Side-chain changes in a minibinder against a Spirosoma peptidase S24/S26A/S26B/S26C domain-containing protein

A surface that mixes aromatic and aliphatic side chains with carboxylates poses a double problem: a binder must cover the nonpolar groups without stranding the charged ones away from water or a polar partner. The site studied here, on a peptidase S24/S26A/S26B/S26C domain-containing protein from Spirosoma, was such a surface. All structures and binding effects described were predicted by computation, and none was measured.

Target sequence: MVVEDDILITDEIFLLKPRQLDPKKIGYQNTTGFASPANTHFKRAIDLNDICVINKDATYFFKMTTEAMKGLEIRKGDRLIVDSEHEVVDDAIIISWVQGGYRVRQVKFCDHYLILYPANPEYTAIHVYEGDQFHFFGVVTYVIKGVLP

Starting 68-residue binder: MELSLREKRRLFARDQVEVMEEVAPIGDEEEANRRFNELANEKMKKRYGGFTFSDLVELYRESRRRAQ

Structure prediction before any mutation:
Amino acid sequence: MVVEDDILITDEIFLLKPRQLDPKKIGYQNTTGFASPANTHFKRAIDLNDICVINKDATYFFKMTTEAMKGLEIRKGDRLIVDSEHEVVDDAIIISWVQGGYRVRQVKFCDHYLILYPANPEYTAIHVYEGDQFHFFGVVTYVIKGVLP
Amino acid sequence: MELSLREKRRLFARDQVEVMEEVAPIGDEEEANRRFNELANEKMKKRYGGFTFSDLVELYRESRRRAQ
Repeated sequence: MVVEDDILITDEIFLLKPRQLDPKKIGYQNTTGFASPANTHFKRAIDLNDICVINKDATYFFKMTTEAMKGLEIRKGDRLIVDSEHEVVDDAIIISWVQGGYRVRQVKFCDHYLILYPANPEYTAIHVYEGDQFHFFGVVTYVIKGVLP
Repeated sequence: MELSLREKRRLFARDQVEVMEEVAPIGDEEEANRRFNELANEKMKKRYGGFTFSDLVELYRESRRRAQ
């Protein structure tokens, strides 16, 4: 049985890279001239990227496809903002490739192994030792929830 | 010389995205997922072995040293 992945690869994955702030080179041509005259009046206009993207060269979006982390209010269908250069500490929510697929888990660093643990009693923790097939991708920094049906 | 942890993080993340883009035209989700894992493994084996357990532990220890 293929191991259940927490992330579907077929969702569009977007590396947030600010190229040039040339409006014609960005797919959003509709914000260039209009935003420019209103910059002094846009104190309430917040670009979500300004809040969520700290490391523009290293920030990715993923879609959660399981309930493995529902105890932390990360549900199937939620979007995850992931920073592949963020500092890693105990209890951080990370994305890693383990047991044949991508998983979203909290990490615990132990003396000779890692524990990747879920926030759902229907899922079991994964113990990772040196030499195991494991590849770290990044830290989940924000969860974006759609509240519309 | 040997890649730094920072360089490995960037290269690994970039390689994953490149493979994601390569499999994006595949409409069947299960096939796309399987092909992604296959290609990602091949790419990692060719370049540097991925961002492994030892790499992550070292990154964590560096973070602790800076906090001290």

In the starting model, binder helix 1 ran from target E85 and D57 across Y60, F137 and Y102. Helix 2 met target W97, Y102 and H135, the following loop lay against target F136, and helix 3 covered a largely nonpolar patch around target V88, F109 and L114. Each round changed the best design so far, the incumbent, and was judged against it.

In round 1, N41Y left predicted affinity about the same. The helix 2 asparagine had no lasting target contact, whereas the tyrosine rested against target W97. Binder A13 and N37 also adjusted their contacts. The added aromatic pairing brought no evident net benefit, and the starting design remained the incumbent.

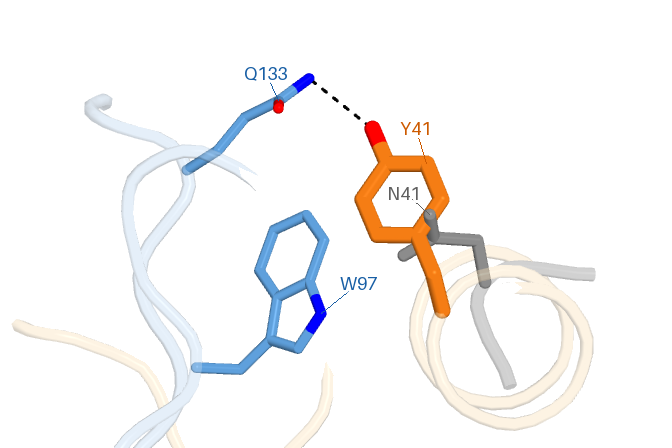
N41Y near target W97 and Q133, with the old side chain gray, the new one orange and target residues blue. In every panel, a dashed line is a polar contact in that particular model; some don't hold up in repeat predictions, and the text doesn't count them.

Round 2 introduced R10D, which was predicted to diminish binding. From helix 1, the arginine had formed salt bridges with target D57 and E85; with aspartate there, the binder could not be placed reliably. A short, negative side chain probably replaced attraction to these carboxylates with repulsion.

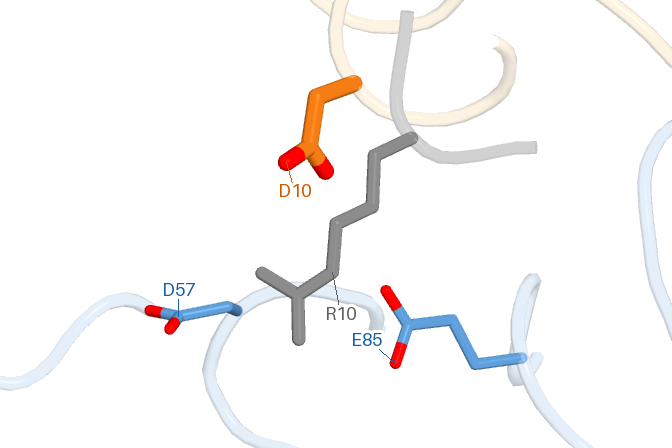
R10D, superposed on the incumbent's pose, with target D57 and E85.

A13G/Y60L, in round 3, was disfavored by the calculation. Binder A13 had nestled against target Y60 and F137, while the binder's own Y60, in helix 3, lay on target V89, D90 and F109 and hydrogen-bonded to D90. The variant's placement was uncertain. Glycine can loosen a helix, and leucine lacks tyrosine's ring and hydroxyl, so either change could have been responsible.

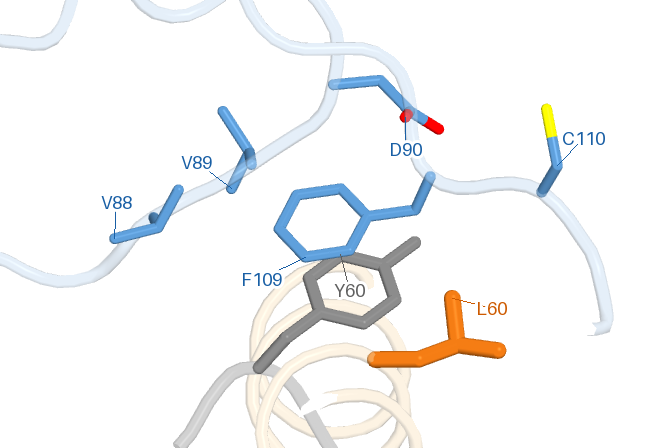
Binder Y60L among target V88, V89, D90 and F109.

With V23E in round 4, predicted binding was essentially unchanged. Neither valine nor glutamate at this helix 1 position engaged the target persistently, which probably explained why a new charge was tolerated. The change was not kept.

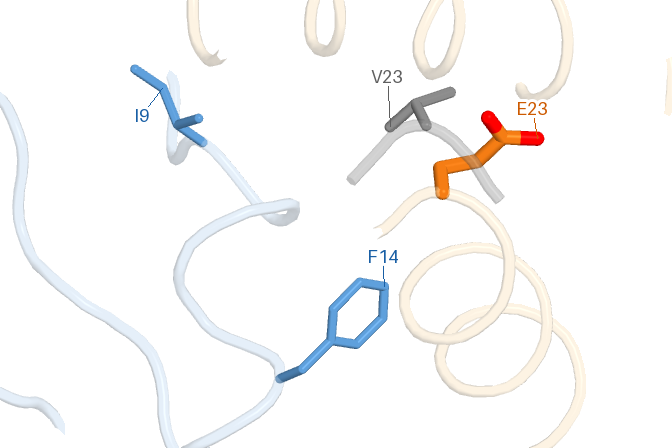
V23E with target I9 and F14.

The round 5 variant, M20Q/E21R/N33E, was expected to be a weaker binder. M20 in helix 1 had contacted target I13 and F62, E21 had no regular partner, and N33 in helix 2 only grazed target L8 and I9. No dependable bound arrangement emerged. Putting a polar amide against nonpolar residues was a plausible cost, but could not be separated from the two charge changes.

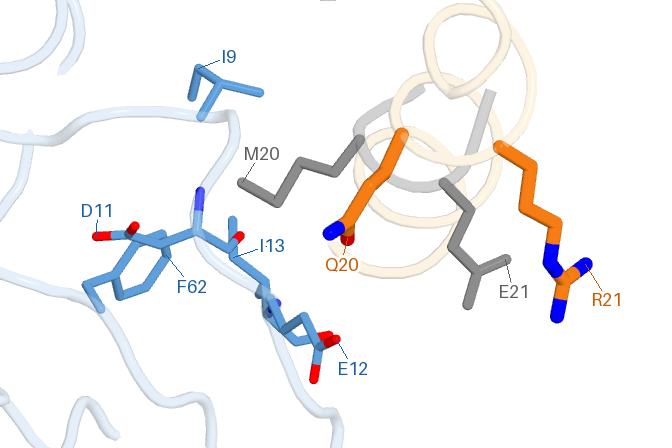
M20Q and E21R, overlaid on the incumbent's pose, with target I9, D11, E12, I13 and F62.

Round 6 combined N33R/F51L/T52D and made little difference to predicted affinity. Binder R33 gained a salt bridge with target D5. In the loop, L51 still touched target F136 but lacked the backbone hydrogen bond that F51 had made to it, and position 52 stayed marginal. Gain and loss may have offset each other, and the incumbent stood.

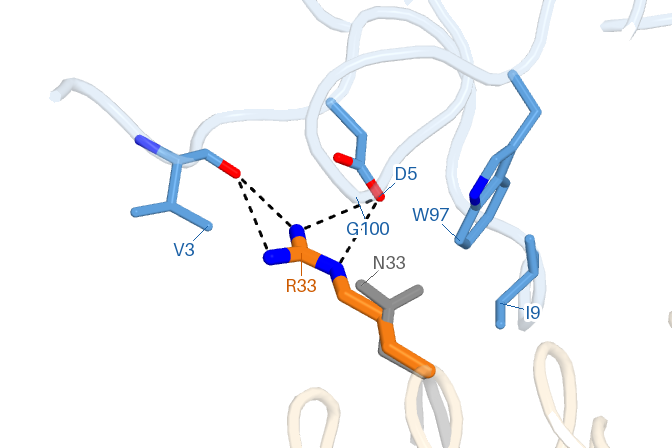
N33R with target V3, D5, I9, W97 and G100, the old binder superposed on the new pose.

For R10E in round 7, predicted affinity fell. As with aspartate, the side chain that bridged to target D57 and E85 was gone and the complex was poorly defined. Glutamate's extra reach offered no rescue, suggesting that negative charge itself suited this acidic spot badly.

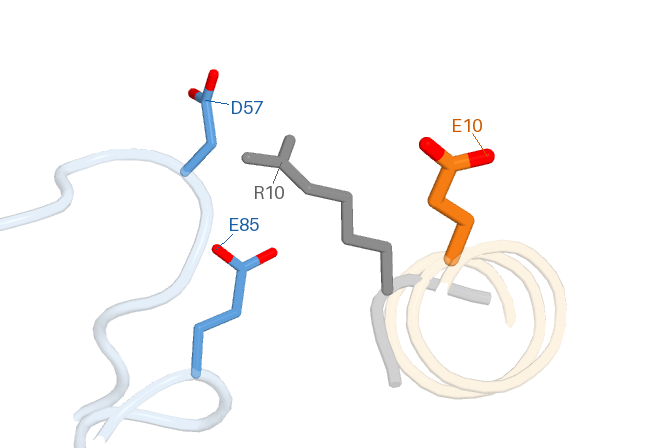
R10E beside target D57 and E85.

In round 8, N37W/L56F/V57I was predicted to boost binding and became the incumbent. In helix 2, N37 had hydrogen-bonded to target W97; tryptophan instead spread over W97, Q133 and H135. In helix 3, F56 retained leucine's contacts with target V88, F109, F134 and F136 and added L114. I57 settled on target F109 and L114, where valine had merely brushed F109. Larger side chains probably buried more nonpolar surface, although no single change could be credited.

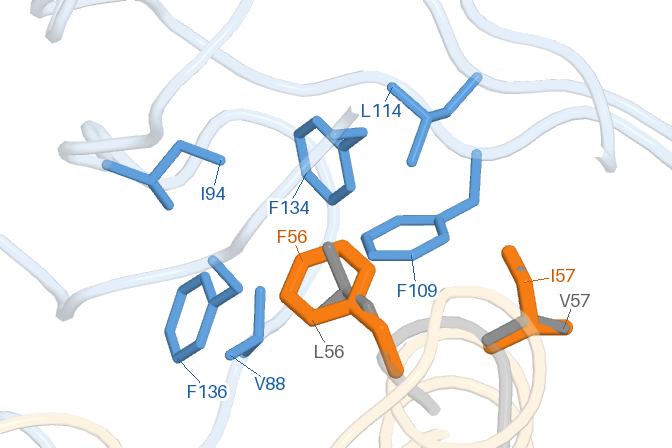
L56F and V57I with target V88, I94, F109, L114, F134 and F136.

M20V/A24M, in round 9, was strongly disfavored by the calculation. In the new incumbent, binder M20 lay among target I9, F62, Y102 and F137, and A24 just reached target I9. The variant had no trustworthy docked position. Short, branched valine may have failed to fill the methionine's space, or the bulkier residue 24 may have crowded the target.

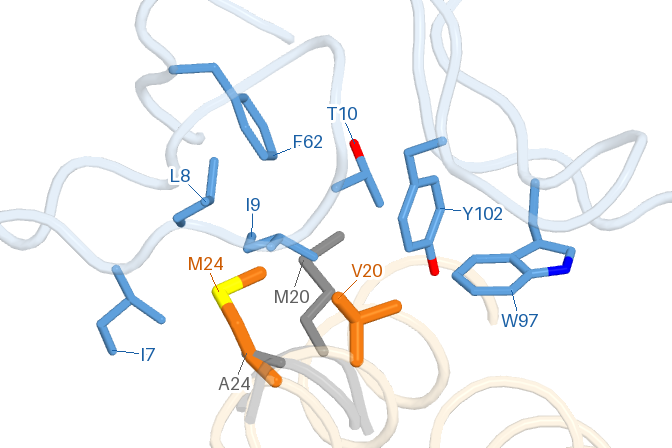
M20V and A24M, placed on the incumbent's pose, with target I9, F62, W97 and Y102.

Round 10 brought R9L/A32F, which the calculation neither favored nor disfavored. In helix 1, R9 had hydrogen-bonded to the backbone of target S84 and H86; leucine leaned on target F136 instead. F32 in helix 2 only skimmed target I9 and T10. The variant was not retained, but it suggested that R9's polar contacts were replaceable.

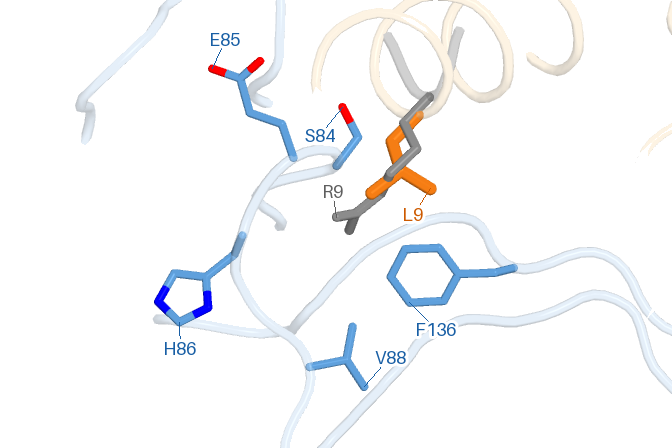
R9L with target S84, E85, H86, V88 and F136.

After N33T/W37H/F53W in round 11, predicted affinity held roughly level. Binder residue 33 lost its contact with target G100, while H37 hydrogen-bonded to that glycine's backbone and kept target W97, giving up Q133 and H135. In helix 3, W53 stayed on target L114 and V128 through E130, exchanging Y113 and F134 for a hydrogen bond to the V128 backbone. These trades apparently balanced, and none was carried forward.

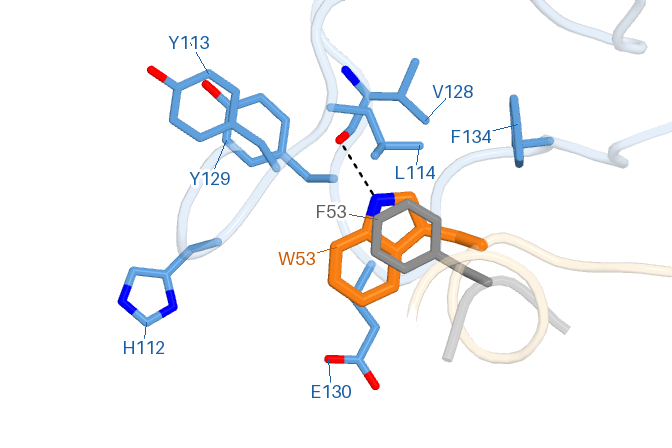
F53W with target Y113, L114, V128, Y129, E130 and F134.

R14I/E21D, both in helix 1, was predicted in round 12 to diminish binding sharply, and the variant's position on the target was unresolved. Binder R14 had hydrogen-bonded to target Y60 through its backbone, and E21 had no stable contact, so the contacts did not readily explain the loss. Poorer helix formation by isoleucine and aspartate, or less positive charge near an acidic surface, might have contributed.

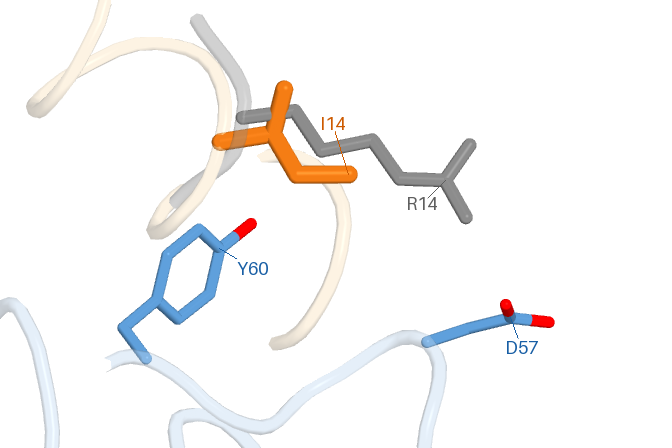
R14I, superposed on the incumbent's pose, with target D57 and Y60.

Round 13 gave R10E/A13T/R14F, expected to be a much weaker binder, with no reliable model of the complex. It removed the arginine paired with target E85, put a branched residue where alanine had fitted against target Y60 and F137, and again replaced binder R14. R10E had been unfavorable alone and probably contributed, but the shares of the other changes were unknown.

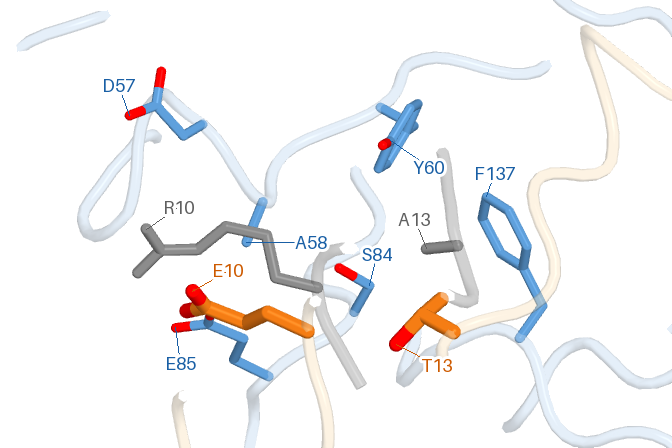
A13T and R10E, overlaid on the incumbent's pose, with target D57, Y60, E85 and F137.

With F12S in round 14, predicted affinity rose substantially, and this variant became the incumbent. The helix 1 phenylalanine had rested on target H135, whereas serine scarcely reached target F136; binder A13 also lost its packing against target Y60. The contacts therefore did not account for the gain. One possibility was that the bulky ring had hindered the seating of neighboring residues along the target's H135 to F137 strand.

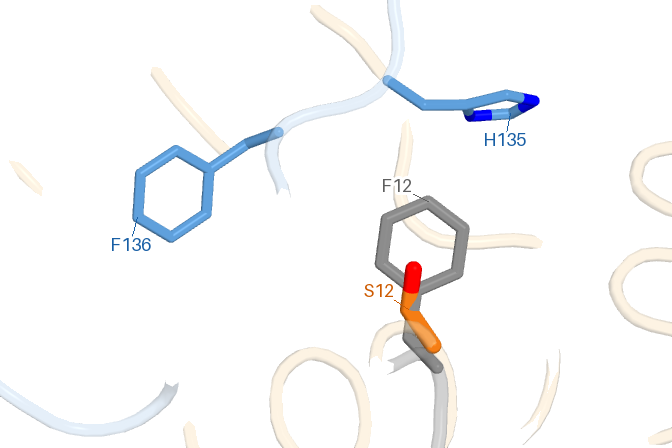
F12S beside target H135 and F136.

In round 15, R9N/F53L/F56Y had no appreciable effect on predicted binding and was set aside. Binder N9 kept contact with target F136 but not the hydrogen bonds to the S84 to H86 backbone. L53 preserved phenylalanine's partners except target Y113. Y56 left target V88, F109 and L114 and hydrogen-bonded to H135 and the F136 backbone, so new polar contacts may have compensated for lost nonpolar ones.

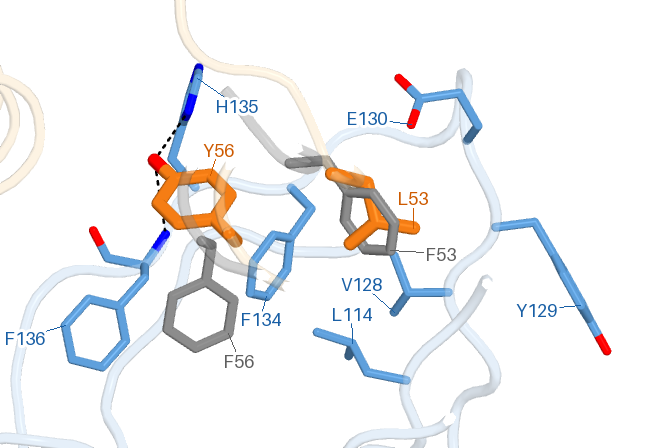
F53L and F56Y with target L114, V128, Y129, F134, H135 and F136.

R9A/E29P, in round 16, was favored by the calculation and replaced the incumbent. Binder A9 still touched target F136 without arginine's hydrogen bonds, and P29 in helix 2 gave up a faint contact with target L8 and T10. Meanwhile, binder R6 hydrogen-bonded to the target E85 backbone, R10 reached target A58, and A13 regained target Y60, although binder M20 and S63 lost contacts. Helix 1 may have seated better, or removing a carboxylate may have helped near this acidic target; neither change was tested alone.

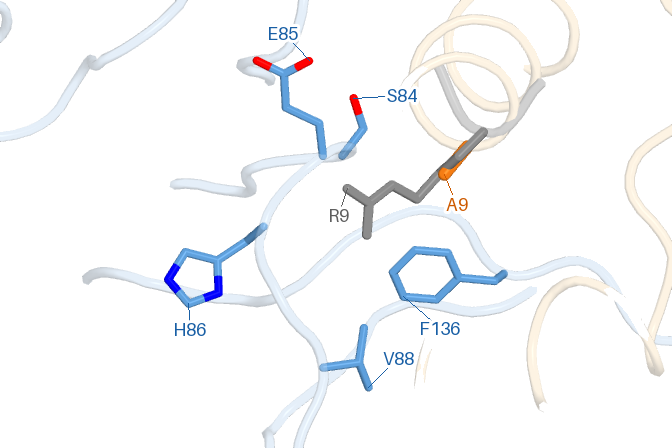
R9A with target S84, E85, H86, V88 and F136.

Round 17 introduced V17Y/N33F/R61G, and predicted affinity fell. In helix 1, Y17 added target I13 and F62 to valine's partners, Y60 and F137. However, binder residues 33 and 61 lost their hydrogen bonds to the backbone of target G100 and D111, respectively, and binder A9, F53 and Y60 shed some packing. These losses, perhaps with glycine loosening helix 3, seemed to outweigh the added surface.

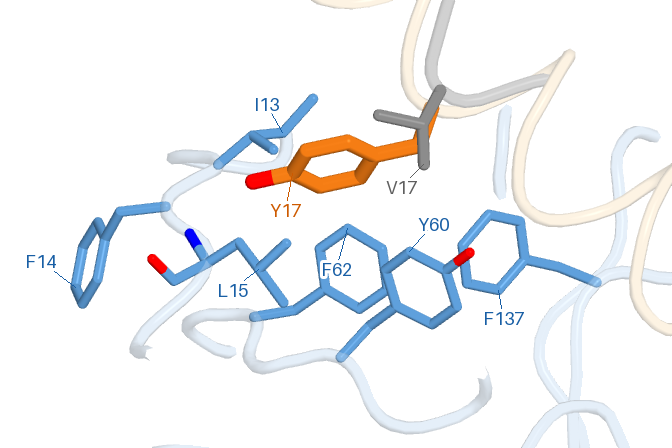
V17Y with target I13, Y60, F62 and F137.

In round 18, N41L/F51I was predicted to diminish binding greatly. Binder N41 by then hydrogen-bonded to target H135, which a leucine side chain could not do, and F51 lay on target F136. Both replacements only grazed H135, and binder Q16, M20 and N33 lost contacts too. Since N41Y and F51L had been tolerated in earlier variants, neither original residue was clearly indispensable; the cost may have reflected these particular shapes or the altered interface.

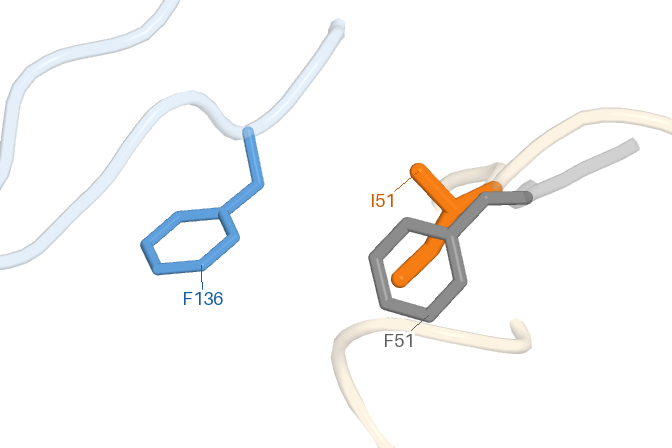
F51I beside target F136.

The best design overall was the round 16 variant, carrying R9A/F12S/E29P/N37W/L56F/V57I. It was expected to be a much stronger binder than the starting design, and its interface was modelled with confidence.

Final binder sequence: MELSLREKARLSARDQVEVMEEVAPIGDPEEANRRFWELANEKMKKRYGGFTFSDFIELYRESRRRAQ

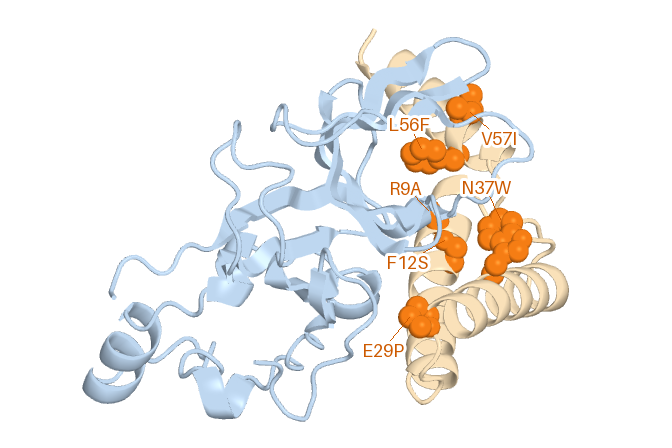
The final complex, with the target pale blue, the binder pale orange and side chains differing from the start as orange spheres.

Along helix 1, the predictions favored arginine at binder position 10 facing target E85, and small serine over phenylalanine at 12, the only gain traced to a single change. Position 9 did not need arginine. The preferred design also kept A13, Q16, V17 and M20 against the target's aromatic Y60, Y102 and F137, along with R14. In helix 2 and the loop, it placed tryptophan at 37 against target W97 and H135, hydrogen-bonding asparagines at 33 and 41, and phenylalanine at 51 on target F136. Along helix 3, the predictions favored sizable hydrophobic residues at 53, 56 and 57 over the target's F109 and L114 patch, with binder Y60 hydrogen-bonded to target D90.

The predictions argued most directly against an acidic residue at binder position 10. Less certainly, because the changes came in groups, they disfavored shorter or polar residues at 20, replacement of A13, R14 or Y60, glycine in the contacting helices, and leucine at 41 together with isoleucine at 51. Added contacts alone were a poor guide to predicted affinity.